# Designing a minibinder for a DjlA N-terminal domain-containing protein

The target is a co-chaperone DjlA N-terminal domain-containing protein from unclassified Acidobacteriota, possibly just one domain of it.

Target sequence: MASTRKKNTTRRATSAGRGARPRVLTVDQAIIAVLIGSMMANDHVSAEESERAHHVTWSMRRFRRRSGDTVGRLIGRVRERIVVEGPAAVVQQASKVIPAAMRPSVLAVAADLVLVDGTLQRQERQFLSELARQLKIAPALALQILKIVAIKNAI

Starting binder sequence: DDDDDDDDDEILDLLIEYGVISKRVYRVFSKNKKQVKPAIYFFLLGANEKEVKLILKVLRKVKKKSKSVKELIKYAEKVLRRVRRRQ

Backbone model:
Amino acid sequence: MASTRKKNTTRRATSAGRGARPRVLTVDQAIIAVLIGSMMANDHVSAEESERAHHVTWSMRRFRRRSGDTVGRLIGRVRERIVVEGPAAVVQQASKVIPAAMRPSVLAVAADLVLVDGTLQRQERQFLSELARQLKIAPALALQILKIVAIKNAI
Amino acid sequence: DDDDDDDDDEILDLLIEYGVISKRVYRVFSKNKKQVKPAIYFFLLGANEKEVKLILKVLRKVKKKSKSVKELIKYAEKVLRRVRRRQ
Repeated sequence: MASTRKKNTTRRATSAGRGARPRVLTVDQAIIAVLIGSMMANDHVSAEESERAHHVTWSMRRFRRRSGDTVGRLIGRVRERIVVEGPAAVVQQASKVIPAAMRPSVLAVAADLVLVDGTLQRQERQFLSELARQLKIAPALALQILKIVAIKNAI
Repeated sequence: DDDDDDDDDEILDLLIEYGVISKRVYRVFSKNKKQVKPAIYFFLLGANEKEVKLILKVLRKVKKKSKSVKELIKYAEKVLRRVRRRQ
């Protein structure tokens, strides 16, 4: 593996080795990456979280009318990339690709996914806060989105 | 957590044997086997009928089924029914 370079002084960029040139995510892949990354913000992935991620993904206007095979392959490709590269790195890449007009919607869907009962654990709060920052959503708007989703999910 | 250790190795080996995961993914989980069972919930997200059936075959082939494996089987069966309805 490309261990010949000074790994210690290099930024944590994915430029090392043969996979150093990351493929640019499509918009659909980027949206899915945020959703999967949101699901992984918890320590535990369970049946409840997987089922909720399924519901949230297929409820989106962008995905709900596509064939299950098409969306499934999209999820599968992003899933493998997240396992190999790590969720934080892939979500950061995804945030750069998501068009500005979609960014509040993406934050809302991510929040819907992690706010199972209208409450946030510390790791989930940190994830959503960092996501909002990477998406360059104004802090006031981001807080409003999170609050509304929390209200919705409380019942 | 003793039963999870026994299950994790067997499940991981079956997953790569049945082609559910790549060698690259296998290597990631070899370094942190406690993530194998949580990852199956993740793999079931977006799985088509064939993929769900492969995961079920893996889980049902586990010799000593811990509570967590039994829960995974129940969930995968639920996912299979859902996928068949989605068309």

All structures and binding outcomes here are computer predictions, not measurements.

## Design 1: F43->Y

Would the binder bind better or worse after F43->Y?

Result: Better, according to the prediction. Position 43, in the binder's third helix, lies against target R79. Tyrosine keeps the aromatic ring, a good partner for arginine, and adds a hydroxyl. The packing persists, while a hydrogen bond from the binder's backbone to R79 drops out, so the contacts do not explain the gain. This design becomes the parent, the best so far and the base for further substitutions.

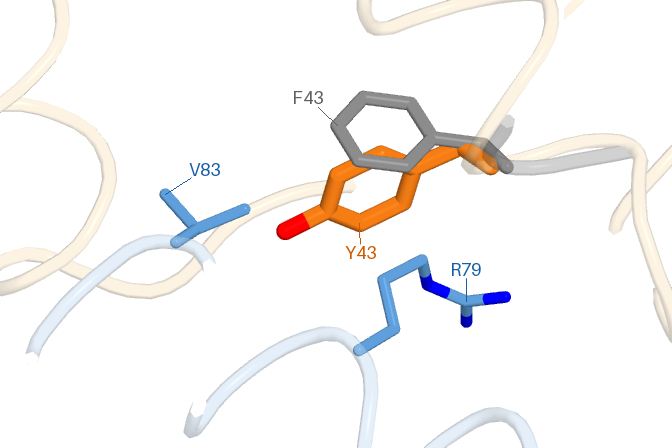
F43->Y beside target R79 and V83, with the old side chain in gray, the new one in orange and target residues in blue. Each close-up shows one of several predicted models, with close polar atoms joined by dashes; the description keeps to bonds found in a majority of the models.

## Design 2: R24->H

Would R24->H be a gain or a loss for binding to the target?

Result: A large predicted loss. In the binder's second helix, R24 rests against target V84, whereas histidine only grazes it. Arginine's long, flexible side chain may reach this hydrophobic residue in a way that a short ring cannot, and its positive charge may also matter. The parent keeps R24.

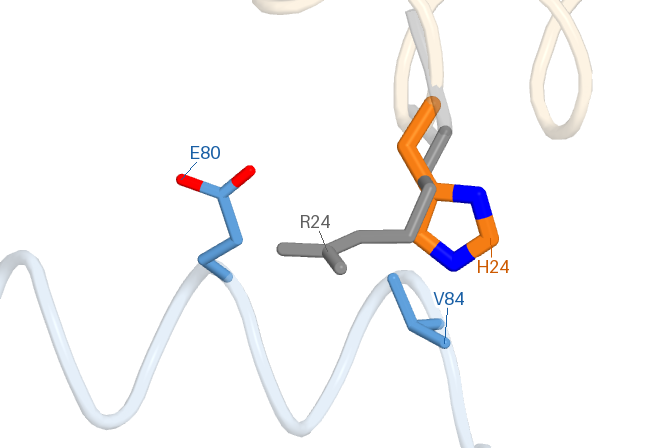
R24->H near target E80 and V84.

## Design 3: Y43->I

Is Y43->I harmful or helpful to the complex with the target?

Result: Very harmful, in the model. Isoleucine still contacts target R79, and binder P38 gains contact with target V45, but the backbone of binder L45 loses its hydrogen bond to R79. Since phenylalanine and tyrosine both do better here, a flat ring probably suits the arginine more than a branched aliphatic group does. Y43 stays.

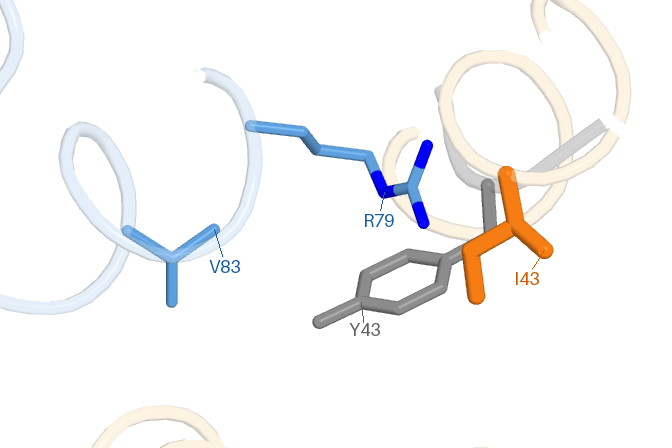
Y43->I beside target R79 and V83.

## Design 4: Y75->L

Would Y75->L strengthen how the binder grips the target?

Result: No, it is predicted to weaken the grip. Y75, in the binder's fifth helix, lies against target A47, S50 and E51, and hydrogen-bonds to S50 and the backbone of E51. Leucine still touches A47 and E51, but it loses S50 and has no side-chain group for hydrogen bonding. The backbone bond from binder Y41 to target S50 disappears too. This partly polar patch seems to need more than hydrophobic contact, and Y75 is retained.

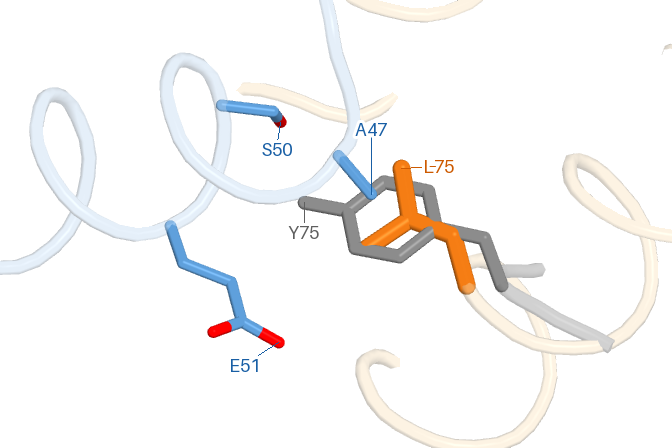
Y75->L with target A47, S50 and E51.

## Design 5: L45->M

Imagine a binder that differs from the parent only by L45->M. How would its affinity compare?

Result: Its predicted affinity is lower. Binder L45 sits in a loop after the third helix and nestles among target M39, A53, H54 and I75. Methionine keeps M39, A53 and the backbone hydrogen bond to target R79, but loses H54 and I75. Both side chains are hydrophobic, so shape is the likely difference, with leucine's forked end filling the site better than an unbranched chain. The parent is unchanged.

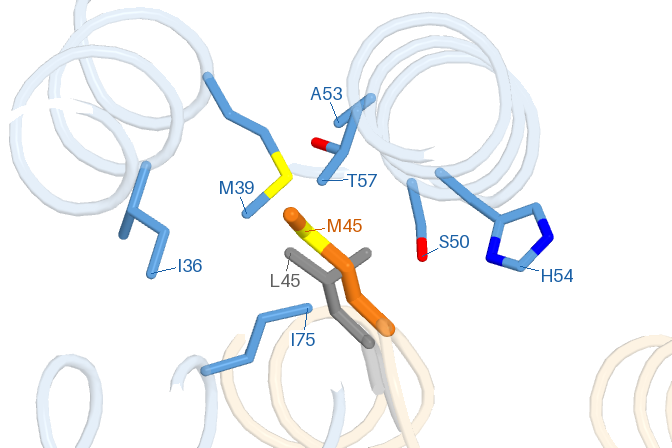
L45->M among target residues including M39, A53, H54 and I75.

## Design 6: L45->V/Y75->W

What does L45->V/Y75->W do to affinity for the target?

Result: It sharply reduces the computed affinity. At binder position 45, the shorter valine touches target M39, S50 and A53 and keeps the backbone bond to R79, but, like methionine, it misses H54 and I75. At binder position 75, tryptophan covers target A47, S50 and E51 without making tyrosine's hydrogen bonds. Either substitution could contribute, and their effects cannot be separated here. Neither is kept.

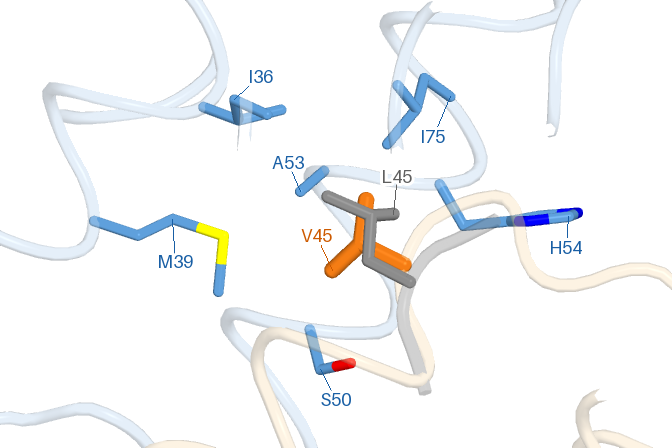
L45->V among target residues including M39, S50, A53, H54 and I75.

## Design 7: P38->D

After P38->D, would binding be better or worse?

Result: Worse, the model suggests. P38, in the binder's third helix, only brushes target V45. Aspartate comes near target D43, H44 and V45 without settling against any of them. A negative charge close to D43 may be unfavorable, or proline's rigidity may help shape the binder, but such faint contacts leave the cause open. P38 remains.

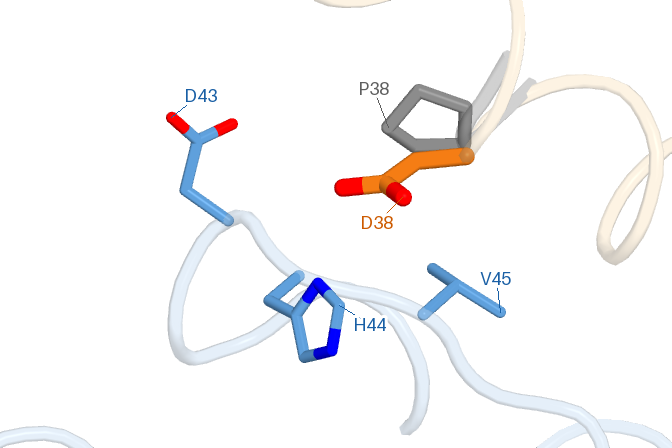
P38->D near target D43, H44 and V45.

## Design 8: F42->V

Is F42->V a gain or a loss for binding?

Result: A predicted gain. F42, in the binder's third helix, contacts a largely hydrophobic patch formed by target I36, M39, M40, R79, I82 and V83. Valine keeps M39, M40 and R79, gives up I36, I82 and V83, and picks up V45. The backbone bond from binder L45 to target R79 is also lost.

A smaller hydrophobic side chain may let the helix sit more comfortably, though the contacts alone would not suggest an improvement. Touching more of the target does not necessarily make a better design. This becomes the parent, carrying V42 and Y43.

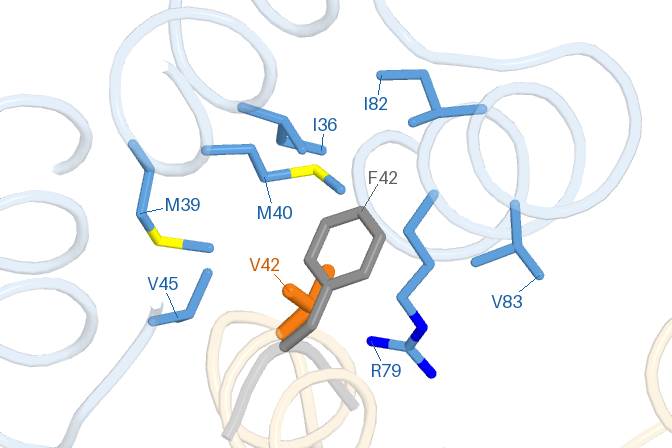
F42->V with target I36, M39, M40, V45, R79, I82 and V83.

## Design 9: V42->P/N48->L

Does V42->P/N48->L help or harm the complex?

Result: It is predicted to harm it severely. In the parent, binder V42 contacts target M39, M40, V45 and R79, while N48, in a binder loop, just skims target D69. The variant cannot be placed on the target reliably, so its contacts are unknown. Proline lacks a backbone NH and could distort the third helix, and leucine puts a nonpolar group near an acidic residue. Either might be responsible, and both are discarded.

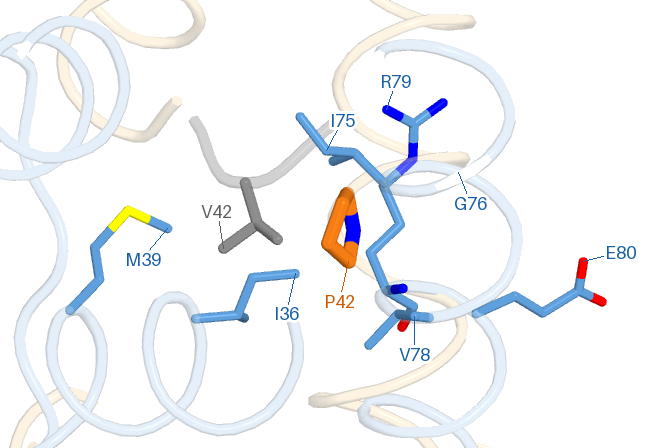
V42->P, with the variant laid onto the parent's pose, near target residues including I36, M39, I75 and R79.

## Design 10: D9->E

Would D9->E tighten the binder's hold on the target?

Result: No, predicted binding stays roughly where it was. Position 9 is in the binder's first helix, and neither residue makes lasting contact with the target. Glutamate keeps the negative charge and adds only a little length. Binder V42 loses contact with target V45, apparently at little cost. The parent keeps D9.

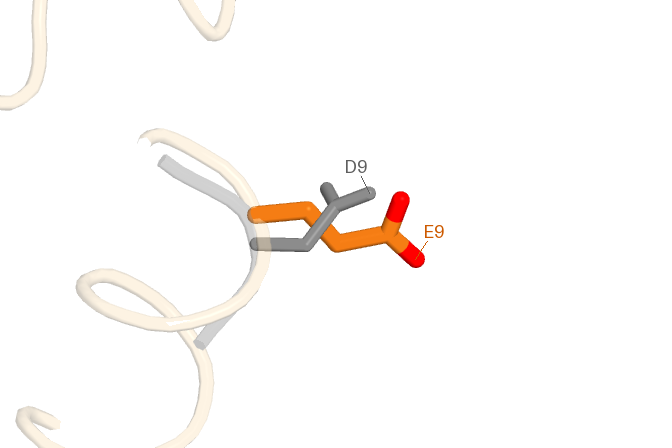
D9->E, with no target residue close enough to be drawn.

## Design 11: V28->I/V42->L

Suppose the parent changes only by V28->I/V42->L. How would affinity compare?

Result: The expected affinity is comparable. In the binder's second helix, V28 lightly touches target V83 and V84, and the larger isoleucine settles against V84. At binder position 42, leucine keeps target M39, M40 and R79, loses V45 and adds a backbone hydrogen bond to R79.

Elsewhere, target E80 loses its hydrogen bond with binder S22 and its packing with binder V25. The backbone bond from binder Y43 to target R79, present again in this parent, also goes. Gains and losses may cancel, but neither substitution is tested alone. The parent stands.

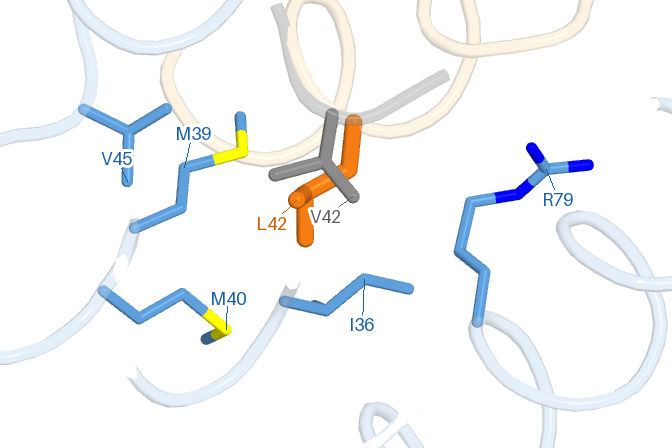
V42->L with target I36, M39, M40, V45 and R79.

## Design 12: D7->L/K37->R

How does D7->L/K37->R affect affinity for the target?

Result: It raises the predicted affinity. Position 7 is in the binder's first helix and position 37 in its third, and neither holds a contact with the target before or after. The only contact change is the loss of the backbone bond from binder Y43 to target R79, which does not explain the gain.

Leucine removes a charge from a very acidic stretch and favors helices more than aspartate does, while arginine preserves lysine's charge. An effect on the binder's own fold is plausible, but neither substitution can be credited individually. Both enter the new parent.

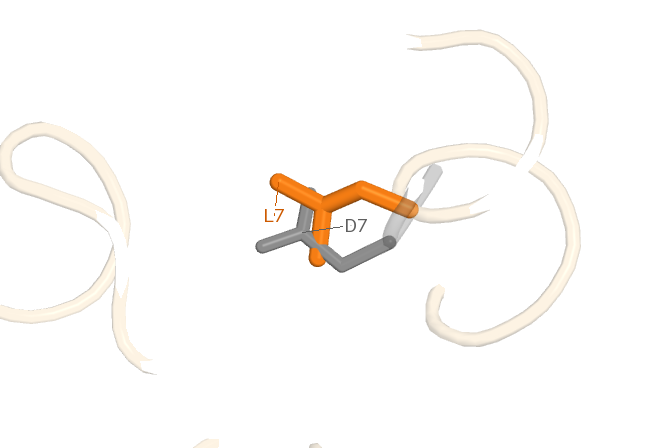
D7->L, with no target residue near enough to be shown.

## Design 13: D9->E

With L7 and R37 in place, would the binder bind better or worse after D9->E?

Result: Neither; binding is predicted to be similar. Binder position 9 again has no persistent contact with the target. Even with leucine now nearby in the first helix, exchanging one acidic side chain for another seems to matter little. D9 stays.

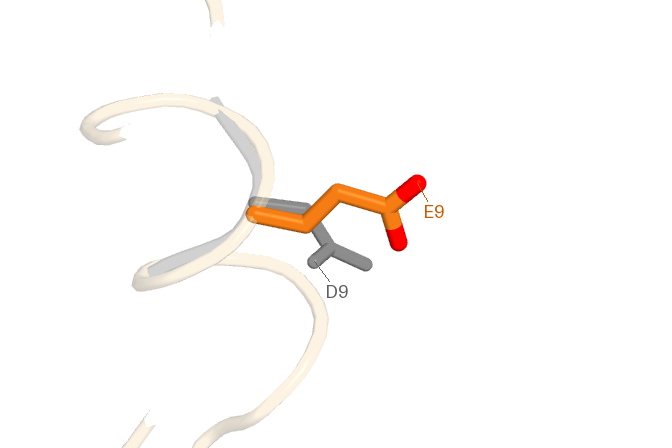
D9->E in the new parent, with no target residue within drawing range.

## Design 14: R86->K

Would R86->K count as a gain or a loss for binding?

Result: Neither one, by the prediction. R86, near the end of the binder's fifth helix, makes only glancing contact with target H54 and W58. Lysine keeps the positive charge and forms a hydrogen bond to H54. That bond brings no clear benefit, perhaps because a flexible side chain at the end of a helix can interact just as well with water. The parent keeps R86.

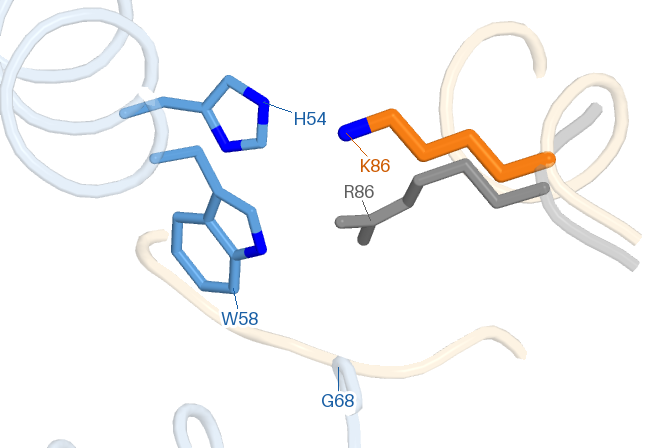
R86->K near target H54, W58 and G68.

## Design 15: R24->Y

Is R24->Y helpful or harmful to the complex?

Result: Harmful, as modelled. Tyrosine preserves the contact with target V84, but neighboring binder V25 loses its packing against target E80. Target E51 gains a hydrogen bond from binder Y75 and a salt bridge from binder R82, without rescuing the design. Because histidine and tyrosine both fall short, touching V84 is probably only part of arginine's role, and its flexibility or charge may count too. R24 is kept.

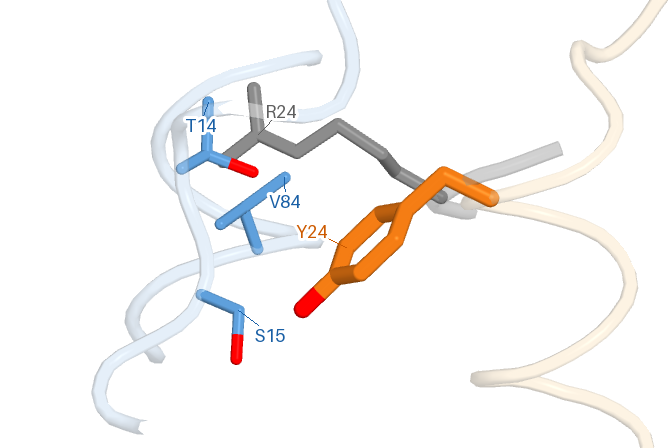
R24->Y near target T14, S15 and V84.

## The final design

The best overall is design 12, which carries D7->L/K37->R/F42->V/F43->Y. It is predicted to bind far better than the starting binder, and its interface is modelled with confidence.

Final binder sequence: DDDDDDLDDEILDLLIEYGVISKRVYRVFSKNKKQVRPAIYVYLLGANEKEVKLILKVLRKVKKKSKSVKELIKYAEKVLRRVRRRQ

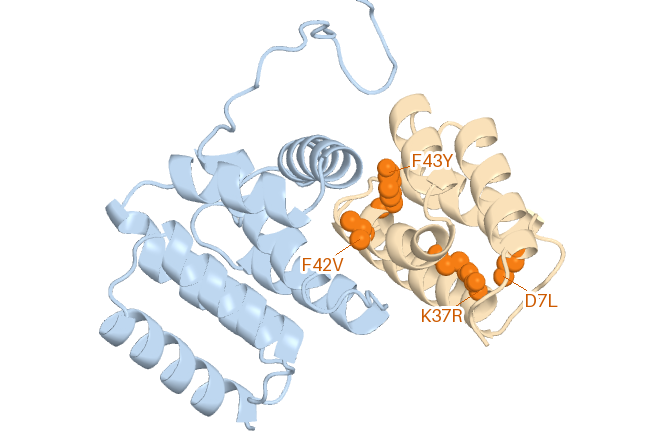
The whole final complex, with the target in pale blue, the binder in pale orange and the side chains that differ from the start as orange spheres.

## What this target wants from a binder

Around target M39 and R79, the predictions favor a compact hydrophobic residue at binder position 42 and an aromatic one at 43. Valine beats phenylalanine at 42, and leucine is tolerated there alongside I28. At 43, tyrosine is the best of those tried. Binder position 45 favors leucine, which reaches target M39, A53, H54 and I75 while its backbone bonds to R79.

At target A47, S50 and E51, the predictions favor tyrosine at binder position 75, probably because it combines packing with hydrogen bonding. Binder Y41 lies along target V45 through A47 and bonds to S50, binder K78 forms a salt bridge with target E51, and binder R82 bonds to target H54. These supporting positions were not varied.

Along target E80, V83 and V84, the favored design has arginine at binder position 24, a hydrogen bond from binder S22 to E80, and hydrophobic packing from binder V25, V28 and F29. Away from the interface, L7 and R37 are favored as a pair, while conservative swaps at binder positions 9 and 86 make little difference.

The predictions argue against histidine or tyrosine at binder position 24, aspartate at 38, isoleucine at 43, methionine at 45 and leucine at 75. They also strongly disfavor the combinations L45->V/Y75->W and V42->P/N48->L.